# Shaping a nanobody against translation initiation factor IF-1

A histidine, with a ring able both to pack and to form hydrogen bonds, sits on a strand of translation initiation factor IF-1. The starting nanobody was modelled against this residue and the surrounding strands and loops.

Target sequence: MAKEEAITVDGTVLEPLPNAMFRVELENGHKVLAHISGKMRMHYIRILPGDKVTVELSPYDLSKGRITYRKK

Starting nanobody: QVQLVESGGGVVQPGRSLRLSCAASGFTIRTSMMGWYRQAPGKQRELVASIIGGSGFINYADSVKGRFTISRDNSKNTMYLQMNSLKPEDTAVYYCARDDPTGGRIRGDYTYWGQGTQVTVSS

This is the structural model for those sequences.
């Protein structure tokens, strides 16, 4: 199997979930589960409903991602 | 050659059920971002249910929650939509789709559509 690159997409946070997870709506209308990156967690970045975020989707499961950036 | 073939549409009375099937070929649905869309006359196509990736993560539109159930049989590469308690407002052409997570930004990762199957709910 060829190695797949992470897929970087934009989305809007819909709601927080336990363990620093979030439901995020992607630009194509689909919803995925994303966790906040460890770096953002270390810097006490808060993610709120309605925030625009950058998400790296897992090439092994497109329903899962990592929030790496919160847009202003 | 990606193909999606819907079946199971028809004319039914309100309160009845239908089960739609989407047979996929040319790709593996288990690892894909799959959805059922519908389009009523004069309206935009809307996503009503999705099932995504190896974990089978499922979402529904609010208008169908509790009435519709999406599922898949990975061994048959087939996706299903069980539609219970049908209402006249569910009348639409239903499409299965393999969606692109980037909205078409990556070449070769397009949303692929079936031909559609008509569902009509009337007295």
């Amino acid at each position: 199997m060829a190695k797949e690159e992470a897929i970087t997409v934009d989305g809007t946070v819909l709601e927080p979930l336990p363990n620093a997870m979030f439901r995020v709506e992607l630009e194509n209308g689909h919803k995925v589960l994303a966790h906040i990156s460890g770096k953002m967690r270390m810097h006490y970045i808060r993610i709120l409903p309605g925030d625009k975020v950058t998400v790296e989707l897992s090439p092994y499961d497109l329903s899962k991602g990592r929030i790496t950036y919160r847009k202003k | 050659q990606v193909q999606l073939v819907e079946s199971g549409g028809g004319v039914v009375q309100p309160g009845r059920s239908l089960r739609l099937s989407c047979a996929a070929s040319g790709f593996t649905i288990r690892t894909s971002m799959m959805g059922w869309y519908r389009q009523a006359p004069g309206k935009q196509r809307e996503l009503v249910a999705s099932i995504i990736g190896g974990s089978g993560f499922i979402n529904y539109a609010d208008s169908v929650k509790g009435r519709f159930t999406i599922s898949r049989d990975n061994s048959k590469n087939t996706m299903y939509l069980q539609m219970n308690s049908l209402k006249p407002e569910d009348t639409a052409v239903y499409y299965c789709a393999r969606d692109d997570p980037t909205g078409g930004r990556i070449r070769g990762d397009y949303t692929y559509w079936g031909q559609g199957t008509q569902v009509t709910v009337s007295s």

All structures and binding effects described here were computed rather than measured. Residues are numbered sequentially along each chain, not by an antibody scheme. Every mutation was in the binder, and each variant was built on and compared with the working design, the best up to that point.

## 1. Phe57Leu/Asp99Ser

The predicted consequence of Phe57Leu/Asp99Ser was weakened binding. Phe57 in CDR2 had rested on target Val32, Leu33 and Ser63, while Asp99 in CDR3 had hydrogen-bonded to target His30. The variant gave no reliable pose, and either smaller side chain could have been responsible. The starting design was retained.

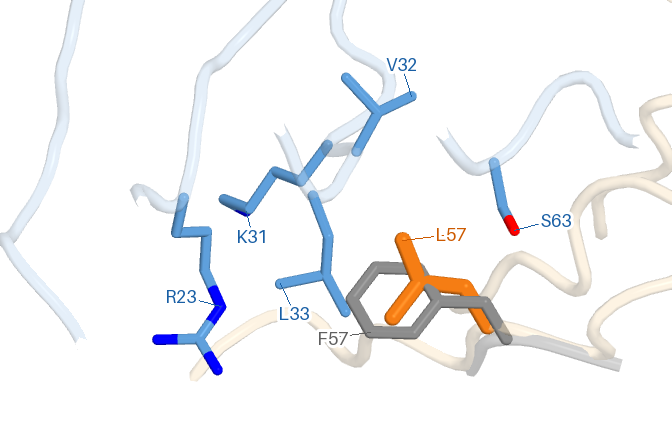
Phe57Leu overlaid on the earlier pose, with the old side chain in gray, the new in orange and target residues, including Val32, Leu33 and Ser63, in blue. Only one of the repeated predictions is pictured each time, with dashes for its possible hydrogen bonds; the discussion ignores those that don't recur across predictions.

## 2. Asn59Tyr

Carrying Asn59Tyr, the binder was impaired in predicted binding, and the mutation was dropped. Asn59 in CDR2 had lain against target Lys31 and hydrogen-bonded to its backbone. A bulky ring may have fitted poorly in place of the small amide, though the new complex was too uncertain to confirm this.

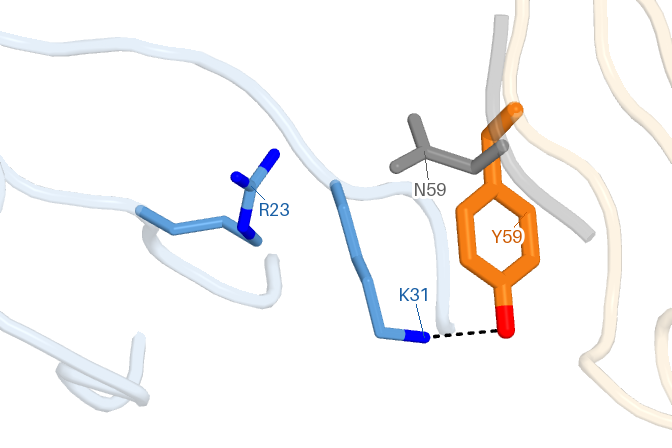
Asn59Tyr beside target Arg23 and Lys31.

## 3. Gly54Pro

Gly54Pro likely made the nanobody a tighter binder, according to the prediction. Gly54 in CDR2 had only grazed target Asp61, whereas proline packed against it and may also have stiffened the loop. In CDR3, Asp100 traded a backbone hydrogen bond to target Asn28 for contact with target Leu62, and Pro101 reached target Val9. This variant became the working design.

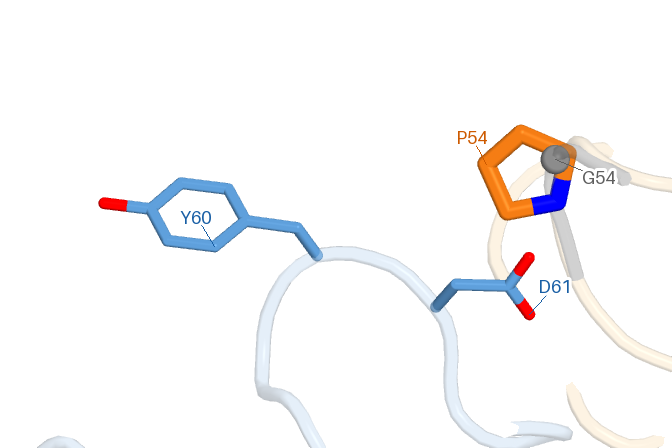
Gly54Pro beside target Tyr60 and Asp61.

## 4. Phe57Tyr

Upon Phe57Tyr, the complex was predicted to form more readily. The ring no longer leaned on target Lys31, but it stayed against Val32, Leu33 and Ser63 and gained a hydrogen bond to target Arg23. Tyrosine probably suited this patch by combining aromatic packing with a hydroxyl at the polar edge. The mutation was carried forward.

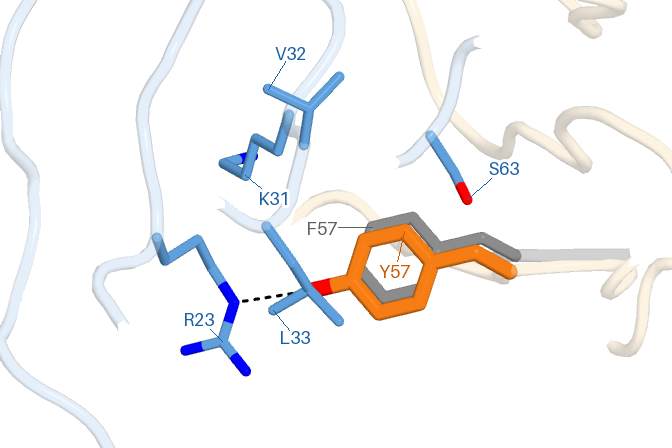
Phe57Tyr among target Arg23, Val32, Leu33 and Ser63.

## 5. Met33Val/Pro101Ala

The computed consequence of Met33Val/Pro101Ala was greatly weakened binding. Met33 in CDR1 had contacted target His30 and Leu62, and Pro101 in the working design lay against target Ile7. Both replacements offered less nonpolar surface, a plausible cost, but no dependable pose emerged and their effects could not be separated. Neither was kept.

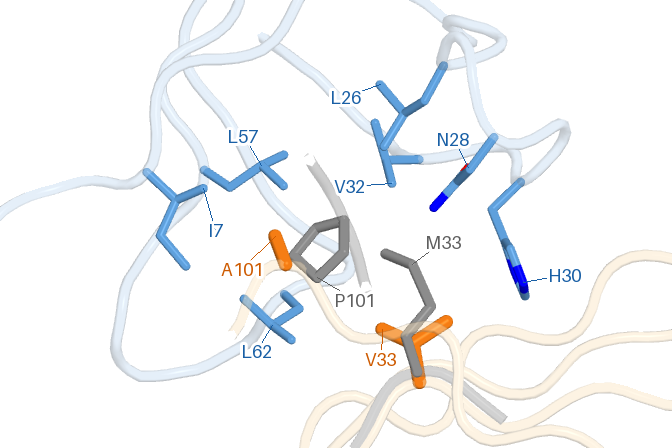
Met33Val/Pro101Ala overlaid on the earlier pose, near target Ile7, His30 and Leu62.

## 6. Tyr57Ile

With Tyr57Ile, the binder was severely impaired in modelled binding. Isoleucine still touched target Ser63 but gave up Val32, Leu33 and the hydrogen bond to Arg23. Binder Ser55 also lost its hydrogen bond to target Ser63. Hydrophobicity alone apparently could not replace the ring's reach, and tyrosine stayed.

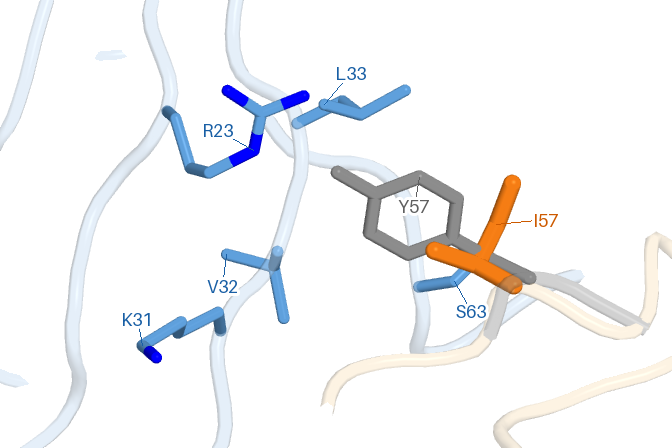
Tyr57Ile with target Arg23, Val32, Leu33 and Ser63.

## 7. Ile52Gln

Ile52Gln was expected to make the nanobody a far looser binder and was set aside. Ile52 in CDR2 had nestled against target His30, Leu62 and Ser63. The variant could not be placed reliably, but a polar amide was probably a poor substitute for a compact hydrocarbon there.

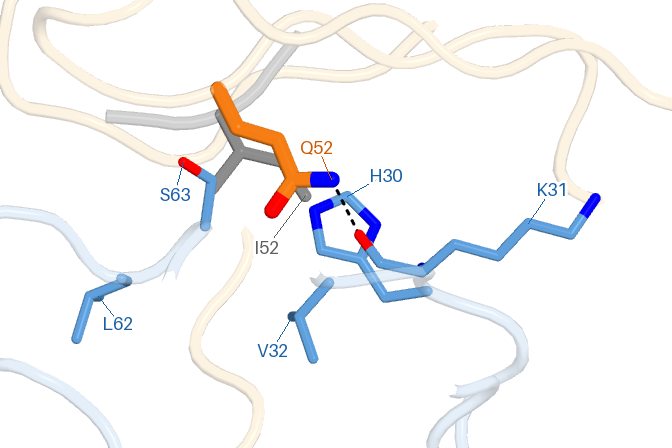
Ile52Gln near target His30, Leu62 and Ser63.

## 8. Tyr57Thr

Upon Tyr57Thr, the complex was computed to form less readily. Threonine touched target Ser63 and hydrogen-bonded to it, but no longer reached Arg23, Val32 or Leu33. The new bond seemingly did not repay those losses, so the working design stood.

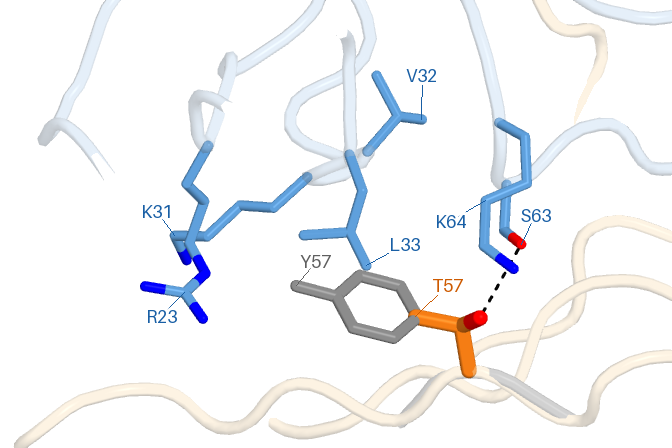
Tyr57Thr with target Arg23, Val32, Leu33 and Ser63.

## 9. Gly103Arg/Asp109Tyr

The predicted result of Gly103Arg/Asp109Tyr was strengthened binding. Neither CDR3 position had engaged the target consistently before. Arg103 now lay along target Glu5 and Ile7 and hydrogen-bonded to the Glu5 backbone, while Tyr109 covered target Val9, Leu26 and Asn28. Binder Gly104 gained a backbone-to-backbone hydrogen bond with target Glu4, and binder Ser50 met target His30, although binder Asn59 lost its bond to target Lys31.

Arginine plausibly suited the glutamate-bearing stretch near the target's N terminus, and tyrosine the largely nonpolar patch, but their separate contributions were unknown. Both entered the working design.

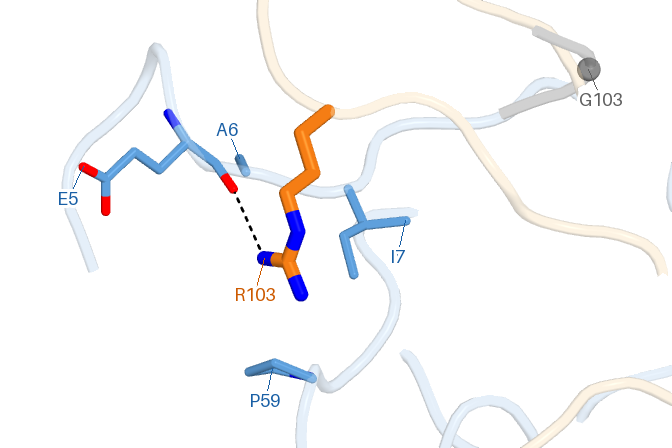
Gly103Arg near target Glu5, Ala6 and Ile7, with the previous binder overlaid on the new pose.

## 10. Ser55Thr

Carrying Ser55Thr, the binder was essentially unchanged in predicted binding. Ser55 in CDR2 had hydrogen-bonded to target Asp61 and Ser63, with a backbone bond to Asp61 as well. Threonine kept only the side-chain bond to Asp61, so the contacts did not explain why the change cost so little. Serine was retained.

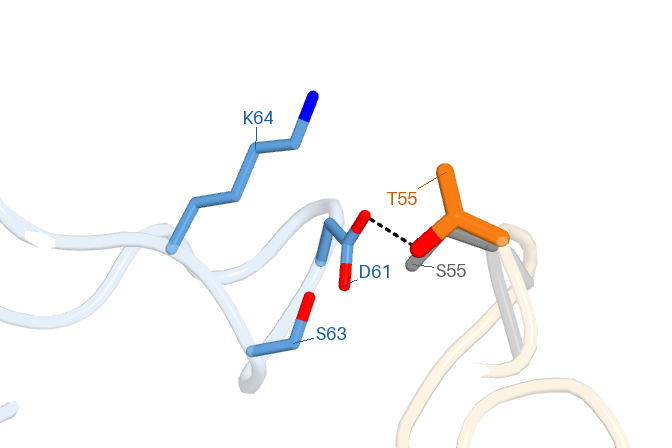
Ser55Thr beside target Asp61, Ser63 and Lys64.

## 11. Ile52Arg/Arg107Gln

Ile52Arg/Arg107Gln made the nanobody a much looser binder in the prediction, leaving no trustworthy pose. Arg107 in CDR3 had formed a salt bridge with target Asp10, hydrogen-bonded to Thr54 and touched Thr8, despite the like charge of target Lys71 nearby. Glutamine could not supply that salt bridge, and Arg52 brought a long, charged chain to the position facing target His30 and Leu62. Either could have hurt, and both were discarded.

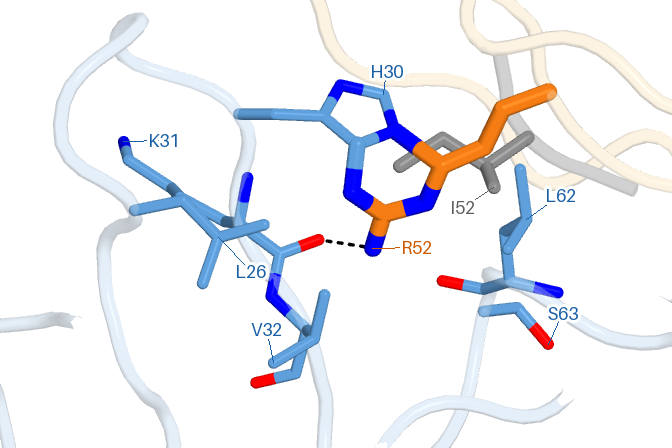
Ile52Arg near target His30, Leu62 and Ser63.

## 12. Tyr57Ile

Upon Tyr57Ile, now in the design carrying Arg103 and Tyr109, the complex was predicted to form less readily. Isoleucine contacted target Ser63 and Lys64 but not Arg23, Val32 or Leu33. Binder Asn59 regained its bond to target Lys31, while binder Ser55 lost its backbone bond to target Asp61 and its bond to Ser63. The added CDR3 contacts apparently had not made Tyr57 dispensable, and it stayed.

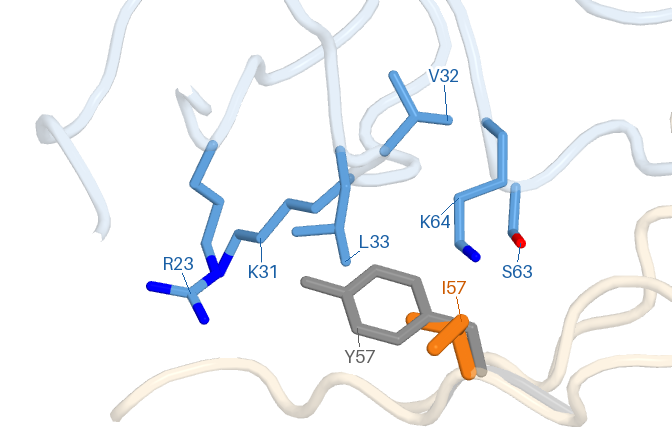
Tyr57Ile with target Arg23, Leu33, Ser63 and Lys64.

## 13. Ile52Phe

The modelled consequence of Ile52Phe was sharply weakened binding. Phenylalanine kept isoleucine's partners and added target Val32. However, binder Ser50 came away from target His30, and binder Ser55 lost its backbone bond to target Asp61 and its bond to Ser63. The larger ring may have gained its contact by displacing the rest of CDR2. It was not adopted.

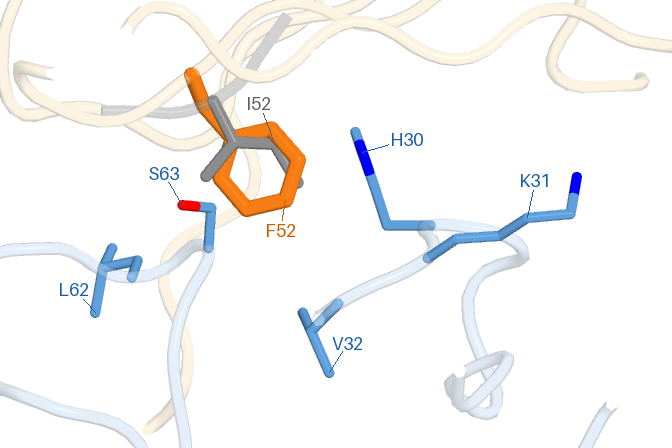
Ile52Phe among target His30, Val32, Leu62 and Ser63.

## 14. Gly53Ser

Bearing Gly53Ser, the binder was heavily impaired in computed binding. This CDR2 glycine had brushed target Asp61, and serine added only a faint contact with Leu62. Meanwhile, binder Ile52 lost its packing against target His30, and binder Ser55 its backbone bond to target Asp61. Glycine, which was kept, perhaps allowed a loop shape that a side chain disturbed.

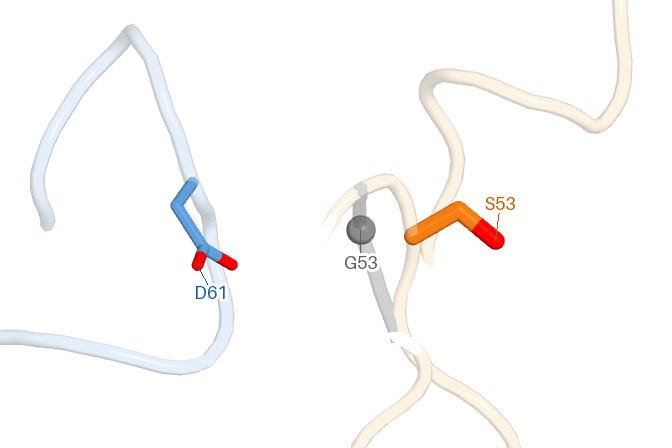
Gly53Ser beside target Asp61.

## 15. Pro54Leu/Tyr57Thr

Pro54Leu/Tyr57Thr was predicted to yield a far looser binder. Leu54 merely skimmed target Tyr60 and Asp61, where proline had packed against Asp61, and Thr57 engaged only target Ser63. Binder Asn59 recovered its bond to target Lys31, but binder Gly104 lost its bond to target Glu4. Tyr57Thr had been unfavorable alone in an earlier design, so leucine's share remained unclear. The pair was dropped.

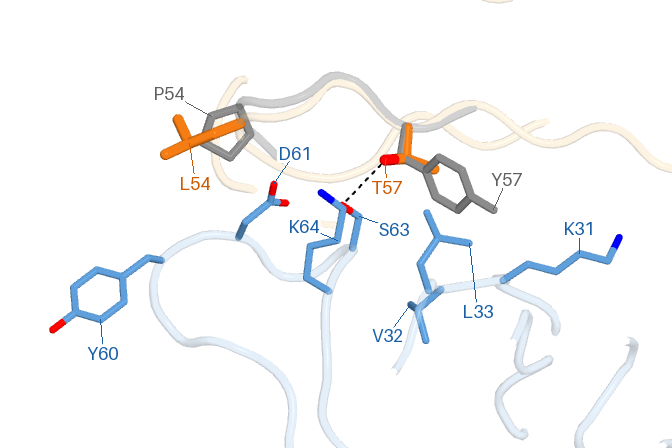
Pro54Leu/Tyr57Thr with target Val32, Leu33, Tyr60, Asp61 and Ser63.

## 16. Ile52Leu/Tyr109Arg

Upon Ile52Leu/Tyr109Arg, the complex was expected to form much less readily, and its geometry was uncertain. Leucine shifted the branch point of the side chain facing target His30 and Leu62, while arginine replaced the ring on target Val9 and Leu26 with a charged group. Altered shape, misplaced charge or both could have been responsible. Neither mutation was kept.

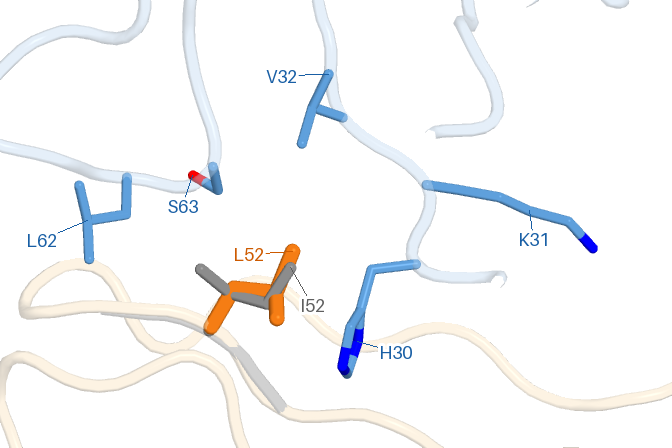
Ile52Leu near target His30, Leu62 and Ser63.

## 17. Tyr57Gln/Asp99Ser

The predicted effect of Tyr57Gln/Asp99Ser was greatly weakened binding. Gln57 retained contact with target Leu33 and Ser63 but lost Arg23 and Val32. Ser99 only brushed target Asn28 and His30, without aspartate's hydrogen bond to the histidine. New bonds from binder Tyr37 to target His30 and from binder Asn59 to target Lys31 apparently could not offset the combined losses. The working design was unchanged.

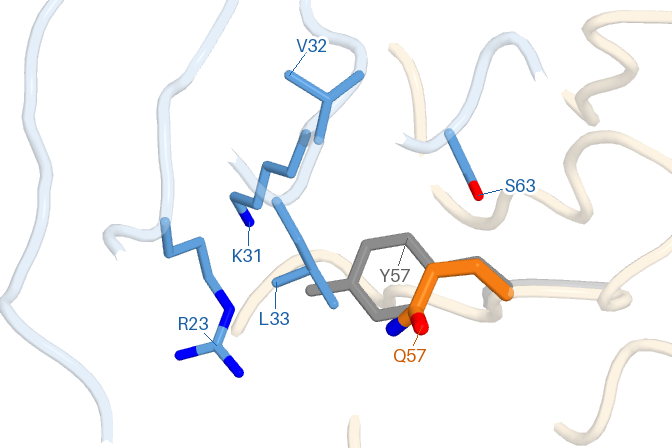
Tyr57Gln with target Arg23, Val32, Leu33 and Ser63.

## 18. Ile52Glu

Ile52Glu likely made the nanobody a far looser binder, as modelled, and was set aside. No credible pose was obtained, but stripping water from a carboxylate to seat it against target His30 and Leu62 would probably have been costly.

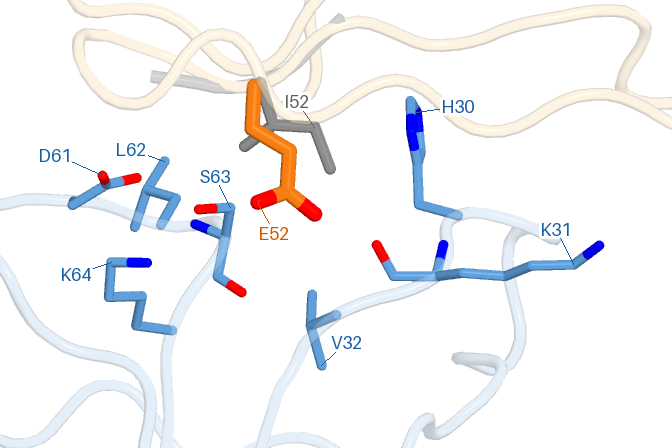
Ile52Glu overlaid on the earlier pose, near target His30, Asp61, Leu62 and Ser63.

## The final design

The best design was variant 9, which carried Gly54Pro/Phe57Tyr/Gly103Arg/Asp109Tyr. It was predicted to bind far better than the start, with a confidently modelled interface.

Final nanobody: QVQLVESGGGVVQPGRSLRLSCAASGFTIRTSMMGWYRQAPGKQRELVASIIGPSGYINYADSVKGRFTISRDNSKNTMYLQMNSLKPEDTAVYYCARDDPTRGRIRGYYTYWGQGTQVTVSS

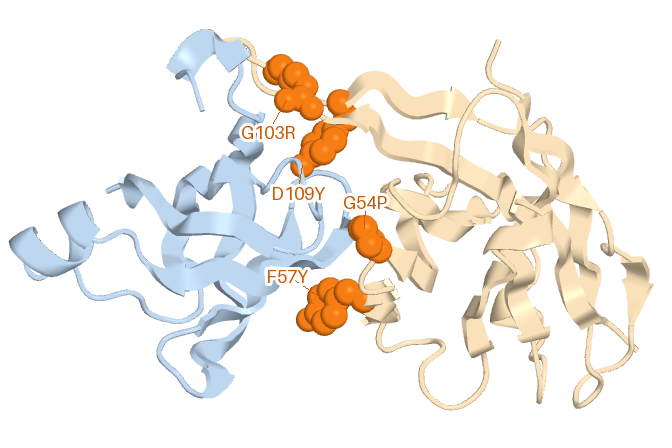
The whole final complex, with the target in pale blue, the binder in pale orange and the side chains that differ from the start as orange spheres.

## What this target wants from a binder

Around target His30 and Leu62, the predictions favored nonpolar packing from binder Ile52 and Met33, with Asp99 hydrogen-bonding to the histidine. The evidence was clearest for Ile52, where amide, acidic and aromatic replacements each fared much worse. Met33 and Asp99 were changed only alongside other residues.

Elsewhere in CDR2, they favored Tyr57, whose ring covered target Val32 and Leu33 while its hydroxyl could reach Arg23. Beside target Asp61, the preferred loop had Gly53, Pro54 and a small hydroxyl side chain, serine or threonine, at position 55.

In CDR3, they favored Arg103 and Tyr109 as a pair, placing a long cationic chain by target Glu5 and a ring on target Val9 and Leu26. Binder Pro101 against target Ile7 and binder Arg107 against target Asp10 also belonged to the interface, though neither was tested alone.

The predictions argued against polarity or extra bulk at binder position 52, serine at 53, nonaromatic residues at 57 and tyrosine at 59. They also suggested avoiding any new contact that comes at the expense of its neighbors' packing and hydrogen bonds.